The target is a CUB domain-containing protein from Perissodactyla, possibly a single domain of it. Its site is a mostly β-stranded surface with adjoining loops and helical residues, engaged here by a 122-residue nanobody.

Target sequence: MRLSSTFTWALLFSTGYSGCGGLLTDLSGRISNYIGPKTVCVWTIQMTPGLDVAMAIPGLNLTCHKEYVEIQDGPPGSASYGKICEGLGLTFRSSSNILTVKYTRKPDHPASSFDVYYYGEPEGSRGQGYC

Starting nanobody: EVQLLESGGGEVQPGGSLRLSCAASGSISSAILMSWYRQAPGKQREWVSTILRHGILIYAESVKGRFTISRDNAKNTLYLQMSSLRAEDTAVYYCARLDKLGRLTFNSLDYWGQGTLVTVKP

The predicted pose of the binder on its target:
């Protein structure tokens, strides 16, 4: 502890991105859901080749049947692997360096708040100690 | 199966500090992530903090700067150091862990502890 007294793994994510969609290329970051008139927001997270995209939604409590989050494994329009409205500790890891998060709500339902945290994972890291 | 046991909860004055522990029955070095959640009376369980494999730490906005998550792989224990406690931090605190991350599926946390109560006096 003393030798690592300033040893902090507390990496603060930058100020959350809160626009309705866009291209995100930071090594890690936070998406805060857009609160505004647009009803469909599409965020594409693109890492350097050699990194997979990992994401986490620590808590999601949407109004089911009115709004959902959808994960696409790749650029926008890639295979969709979930329409979700609620859950704790939701995570996903892309098969490539690109992951797309899409939020959709009905026009008559206000947007809910939630955060998506994302970070790069080296392609080989998930084999460590899991087998 | 429950392999996580929280401890260290108790009563504290506003502005006080507590350190929560979560003892795991097996190695924690292989966990993809470990997290703290809390549930106040009458409210839904909410996220507090997460430590990812490779040492990345993330915090809910409401606890940033006051809480610190850490782990000790030799003791197979996750910690939450809480400081500058407020009445709104009163809750049962839960430890949780994820051991597998599917590439093409959503994952949810694999294991949860039983919880430890933290009460911050008004």
């Amino acid at each position: 502890m003393r030798l690592s007294s300033t040893f902090t793994w507390a990496l603060l994510f930058s100020t959350g991105y809160s626009g309705c969609g866009g291209l995100l290329t930071d090594l890690s970051g936070r998406i805060s859901n857009y609160i505004g008139p647009k009803t469909v927001c599409v965020w594409t997270i693109q890492m350097t080749p050699g990194l997979d995209v990992a994401m986490a939604i620590p808590g999601l409590n949407l109004t089911c049947h009115k709004e959902y989050v959808e994960i696409q494994d790749g650029p926008p329009g890639s295979a969709s692997y979930g329409k979700i409205c609620e859950g704790l500790g939701l995570t996903f890891r892309s098969s490539s360096n690109i992951l797309t998060v899409k939020y959709t709500r009905k026009p008559d339902h206000p947007a809910s708040s939630f955060d998506v945290y994302y970070y790069g994972e080296p392609e080989g890291s998930r084999g460590q100690g899991y087998c | 199966e429950v392999q996580l046991l929280e401890s260290g909860g108790g009563e504290v004055q506003p502005g006080g500090s507590l350190r929560l522990s979560c003892a795991a029955s097996g190695s924690i070095s292989s966990a993809i992530l470990m997290s703290w959640y809390r549930q106040a009376p009458g409210k839904q369980r909410e996220w507090v903090s997460t430590i990812l494999r490779h040492g990345i730490l993330i915090y809910a906005e409401s606890v940033k700067g006051r809480f610190t998550i850490s782990r000790d792989n030799a003791k197979n224990t996750l910690y939450l150091q809480m400081s500058s406690l407020r009445a709104e931090d009163t809750a049962v605190y839960y430890c949780a862990r994820l051991d597998k991350l599917g590439r093409l599926t959503f994952n949810s946390l694999d294991y949860w502890g039983q919880g430890t109560l933290v009460t911050v006096k008004p």

All structures and effects on binding are computed, not measured. Numbering is sequential along each chain rather than by an antibody scheme. Substitutions are in the binder, and each variant is compared with the parent sequence, the best design so far.

## Variant 1

I56E replaces a CDR2 isoleucine that grazes target W9. With it in place, the binder is predicted to match the parent sequence. The glutamate rests against target F13, with no evident benefit.

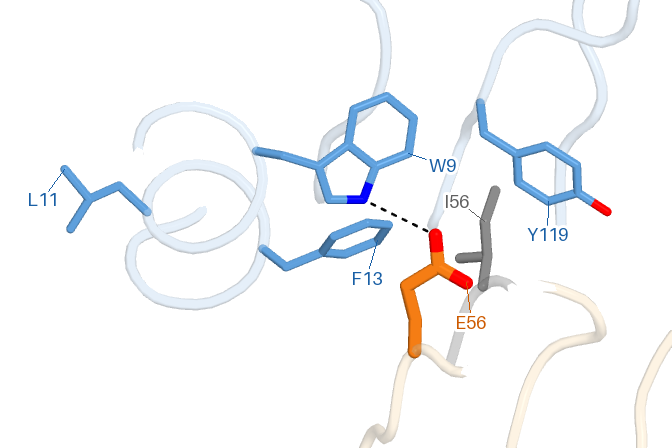
I56E near target W9, F13 and Y119, with the old side chain gray, the new one orange and target residues blue. Each close-up shows one of several predicted models, with close polar atoms joined by dashes; the text follows the consensus of the predictions, so the two can differ.

## Variant 2

D99L removes a CDR3 charge in marginal contact with target Y130. Binding is expected to be no different. Leucine finds no stable partner, suggesting that this position contributes little.

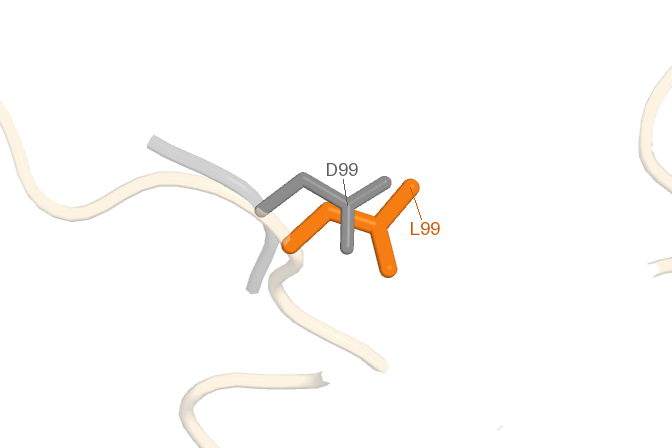
D99L, with no target residue close enough to draw.

## Variant 3

R53L, L104I, F106P and N107D come together. Binder R53 lies near the like-charged target R93, while L104 contacts target Y81, F106 contacts target I71, G82 and I84, and N107 hydrogen-bonds to target T91. The modelled complex shows essentially unchanged binding. The pose shifts: I104 meets target I84 and F92, and binder S108 bonds to the backbone of target L88 and G89, possibly offsetting contacts lost at 106 and 107.

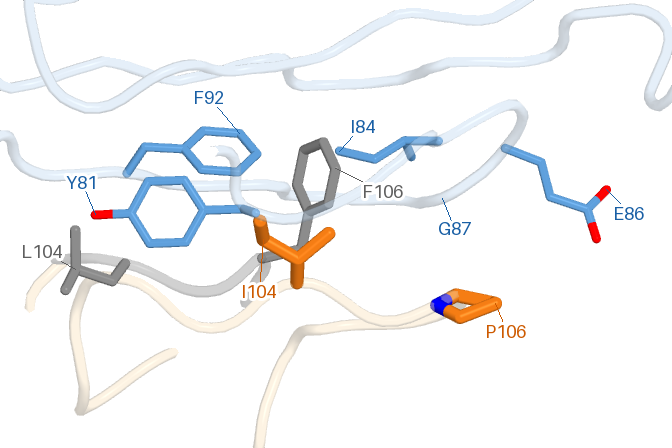
L104I and F106P near target Y81, I84 and F92, with the old binder overlaid on the new pose.

## Variant 4

H54G, I56L, L101I and N107G alter residues that respectively bond to target E121, graze W9, lie against T91–R93 and bond to T91. The predicted outlook is neutral. Despite a shifted pose, I101 keeps the same partners and G107 retains backbone pairing with target T91, while positions 54 and 56 disengage.

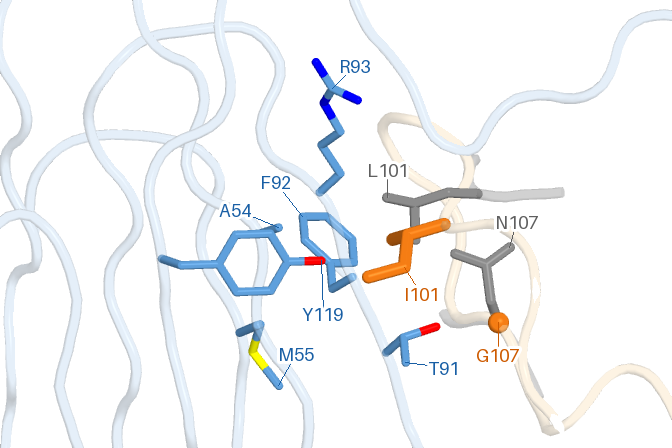
L101I and N107G near target T91, F92 and R93.

## Variant 5

L52K, L98I, R103K and L104Y change the residues contacting target Y119, T91, D52 and Y81, respectively. Computed binding falls far below that of the parent sequence. No reliable pose emerges; placing lysine in the hydrophobic contact at 52 may be costly, but no substitution can be singled out.

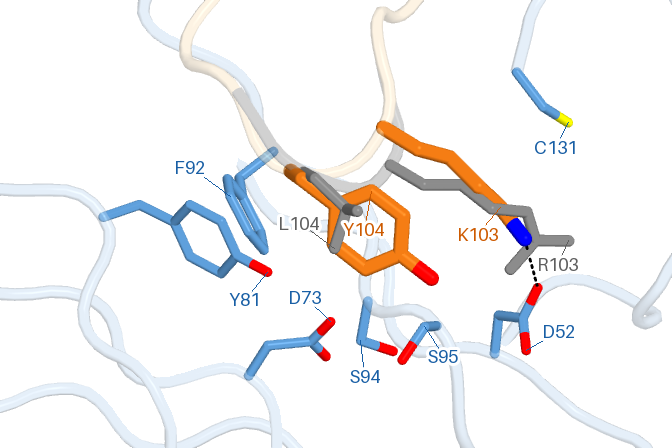
R103K and L104Y near target D52, Y81 and S95.

## Variant 6

H54D and I58L alter contacts with target E121, F13 and Y117, while L104I and F106P alter those around target Y81 and I84. This binder is predicted to be much weaker, and its pose is uncertain. Variant 3 tolerates the same CDR3 pair, so the accompanying substitutions probably matter, perhaps through repulsion between binder D54 and target E121.

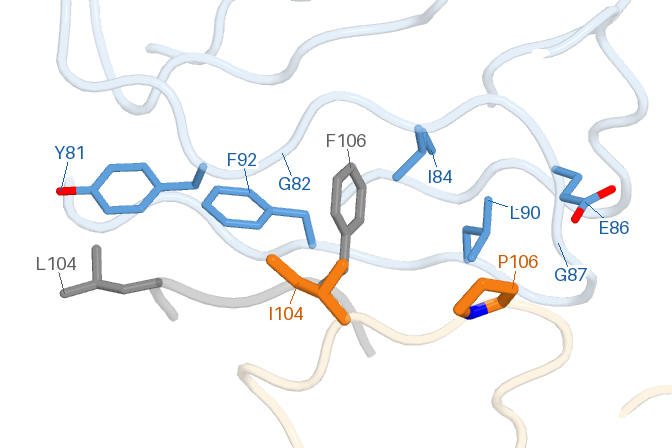
F106P and L104I near target Y81, I84 and F92, with the variant overlaid on the earlier pose.

## Variant 7

L104G removes the CDR3 side chain lying against target Y81. With glycine in place, the binder is predicted to outbind the parent sequence, and L104G is carried forward. Its backbone hydrogen-bonds to target Y81 and the backbone of target R93. Leucine makes the latter bond in variants 1 and 4 without benefit, so glycine probably also lets the loop fit more comfortably.

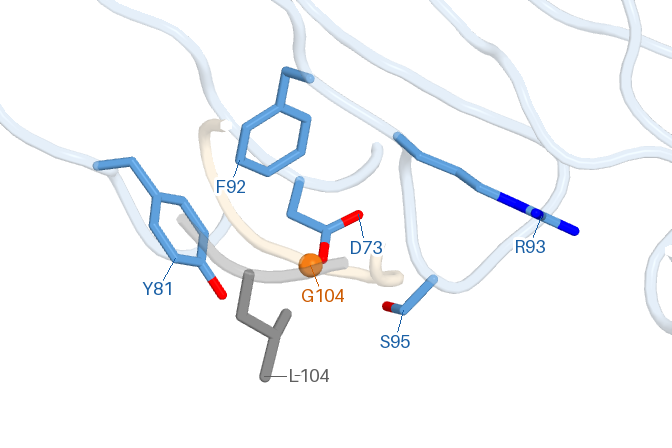
L104G near target Y81, R93 and S95.

## Variant 8

L101V shortens a CDR3 residue resting on target R93. This is expected to make little difference to binding. Valine keeps that contact and adds a backbone hydrogen bond to target Y130, suggesting that a smaller aliphatic residue suffices.

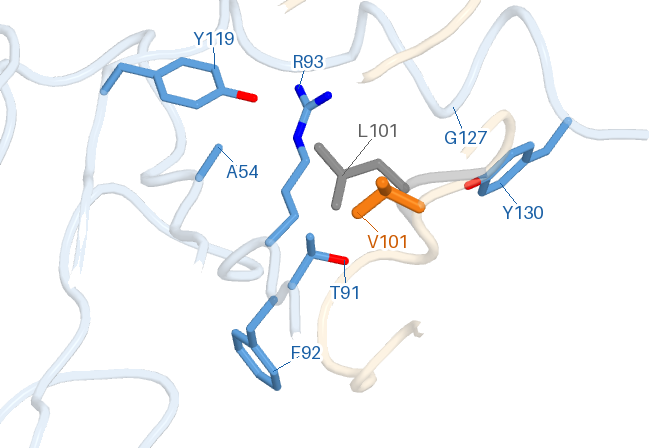
L101V near target R93 and Y130.

## Variant 9

H54G removes a CDR2 ring that now lies against target Y119. Modelled binding is about unchanged. Glycine only brushes target R2, so the histidine appears dispensable.

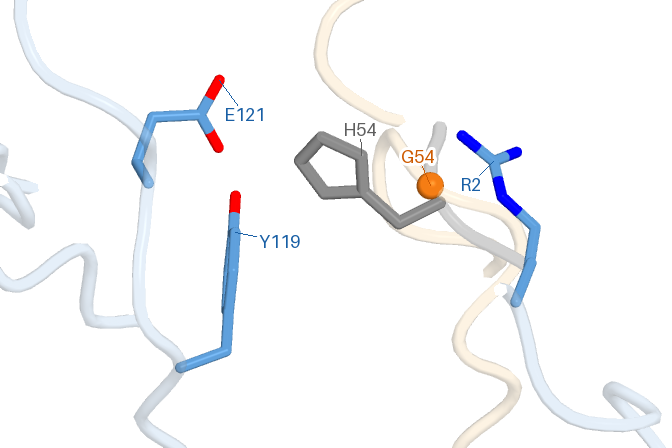
H54G near target R2, Y119 and E121.

## Variant 10

G104R, F106G, N107H and S108R rewrite a CDR3 stretch that pairs with the backbone of target T91 and R93 and covers target I71, Y81, I84 and F92. The predicted outlook is strongly negative. The new residues make glancing contacts at most. Losing both backbone pairing and aromatic packing is the likely cause.

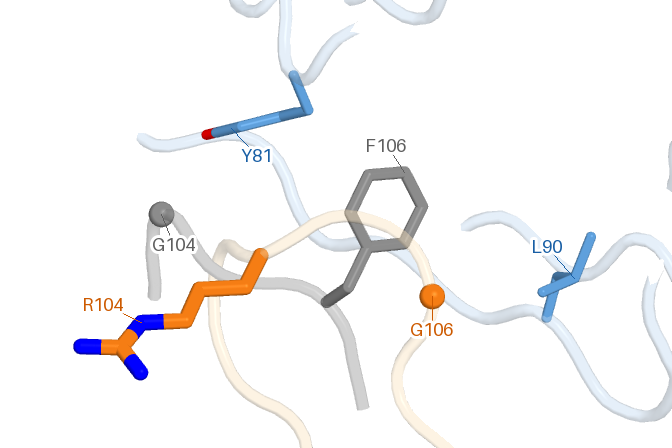
F106G and G104R near target Y81 and L90, with the old binder overlaid on the new pose.

## Variant 11

N107G removes the side chain of a residue bonded through its backbone to target T91. Computed binding rises, and N107G joins the parent sequence. The backbone bonds persist, and binder L101 regains contact with target T91 and F92. Glycine may help the loop settle along this strand, although the neutral result in variant 4 suggests that the benefit depends on context.

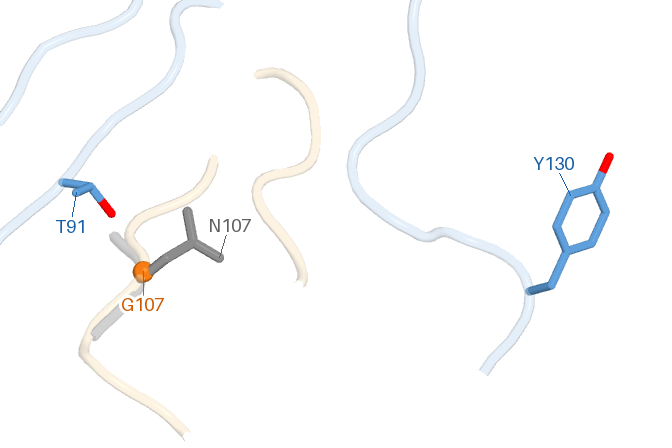
N107G near target T91 and Y130.

## Variant 12

R103N replaces a CDR3 arginine that forms salt bridges with target D52 and E123. The binder is predicted to be weaker than the parent sequence. Asparagine hydrogen-bonds to target D52 and the backbone of target S94, but a short, neutral amide apparently cannot replace arginine's reach and charge.

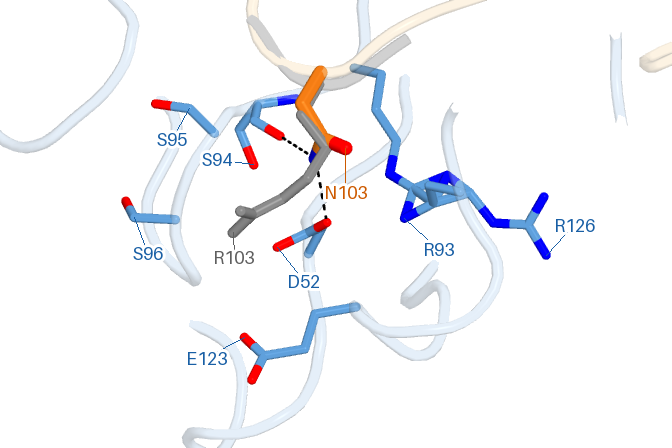
R103N near target D52, S94 and E123.

## Variant 13

G104Y adds a ring where the binder backbone pairs with target R93. With tyrosine in place, the binder is predicted to fall far short of the parent sequence. The ring meets target S95, but binder positions 104 and 105 both lose their backbone bonds to target R93, suggesting that it displaces the loop.

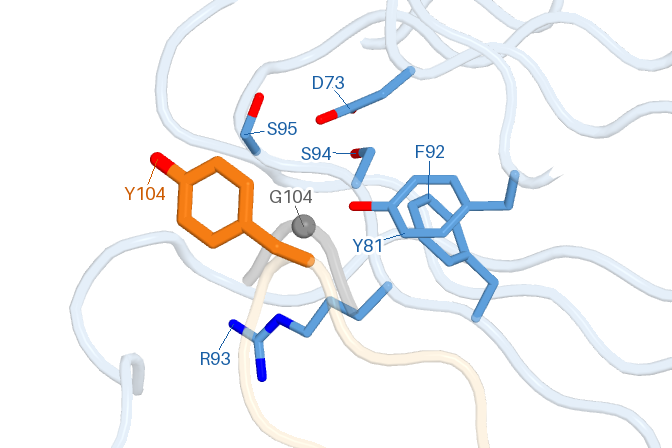
G104Y near target Y81, R93 and S95.

## Variant 14

I32Y, L52F, H54N and G102P span all three CDRs. Binder I32 grazes target Y119 and G127, L52 and H54 lie against target Y119, H54 also bonds to target E121, and G102 brushes target R93. Together they are expected to tighten binding, and all four are carried forward.

Y32 hydrogen-bonds to target Y119 and E121, F52 covers target A56 and Y119, and N54 retains contact with target Y119. P102 makes little contact but may stiffen CDR3. Added polar bonds and broader packing plausibly explain the gain, though no substitution is tested alone.

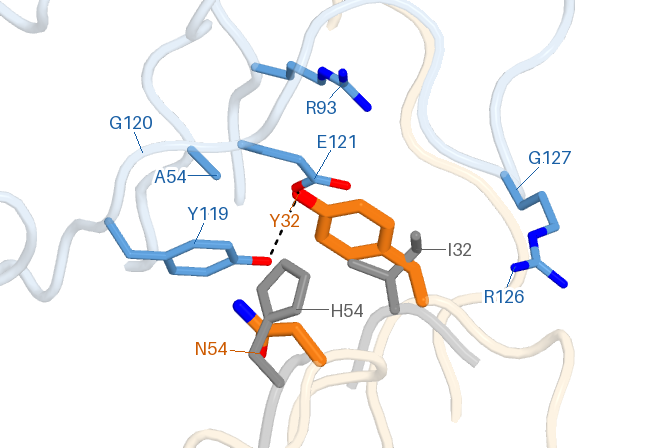
H54N and I32Y near target Y119 and E121.

## Variant 15

G104W replaces the glycine whose backbone bonds to target Y81 and R93. The modelled complex shows impaired binding. Tryptophan contacts target S95 but forfeits both bonds, again suggesting crowding. The contacts do not establish why it costs less than tyrosine does in the earlier parent sequence.

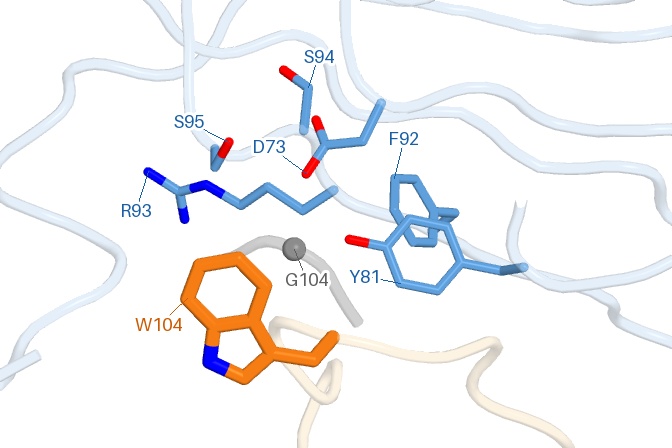
G104W near target Y81, R93 and S95.

## Variant 16

Y32R alters the partner of target Y119 and E121, R103K that of target D52, and G104M and T105A the residues paired with target R93. The predicted outlook is strongly negative. R32 and K103 form salt bridges with target E121 and D52, respectively, but both lie near the positive target R93. M104 keeps its backbone pairing, whereas A105 does not. Repulsion and lost hydrogen bonds, including those to target Y81 and Y119, may share responsibility.

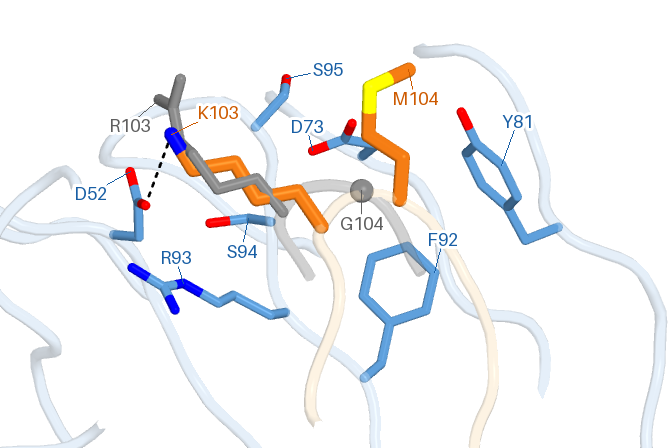
R103K and G104M near target D52, Y81 and R93.

## Variant 17

R103N, now in the updated parent sequence, removes the arginine that bridges to target D52 and lies along target R93 and S95. Computed binding drops. Asparagine only skims target R93 and R126, and binder T105 loses its backbone bond to target R93, suggesting that arginine helps anchor the loop.

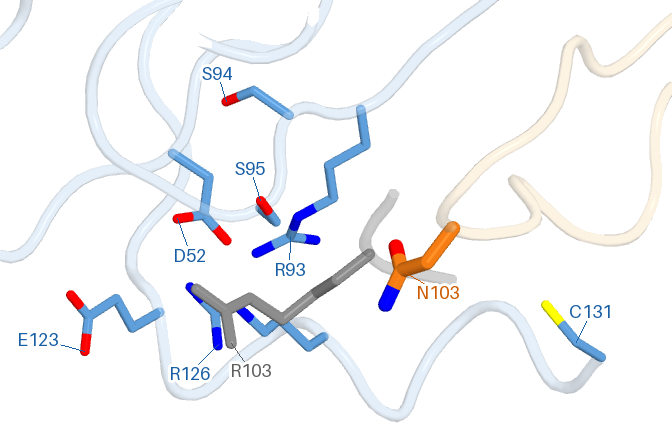
R103N near target D52, R93 and R126.

## The best design and what the target favors

Variant 14 ranks highest, with predicted binding far better than that of the starting nanobody. It carries I32Y, L52F, H54N, G102P, L104G and N107G.

Final sequence: EVQLLESGGGEVQPGGSLRLSCAASGSISSAYLMSWYRQAPGKQREWVSTIFRNGILIYAESVKGRFTISRDNAKNTLYLQMSSLRAEDTAVYYCARLDKLPRGTFGSLDYWGQGTLVTVKP

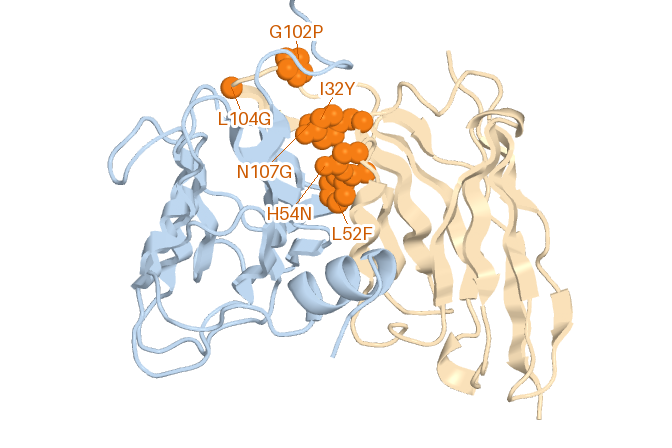
The final complex, with the target pale blue, the binder pale orange and side chains that differ from the start as orange spheres.

The predictions favor a CDR3 whose backbone pairs with target T91 and R93, with glycine at binder positions 104 and 107. Around this pairing, they favor arginine at 103 for target D52, an aliphatic residue at 101 and, in this pose, phenylalanine at 106 against target I84 and F92. Aromatic residues at 32 and 52, facing target Y119, are favored as part of a group with N54 and P102.

The modelled interface also uses binder I58 against target F13 and Y117, and framework residues that are never varied: Y37, R45 and W112 around target L88, and W47 against target P58 and Y117. Binder positions 54, 56 and 99 tolerate some change. The predictions argue against bulky residues at 104, a short neutral residue at 103, and combinations that disrupt CDR3 backbone pairing without providing other contacts.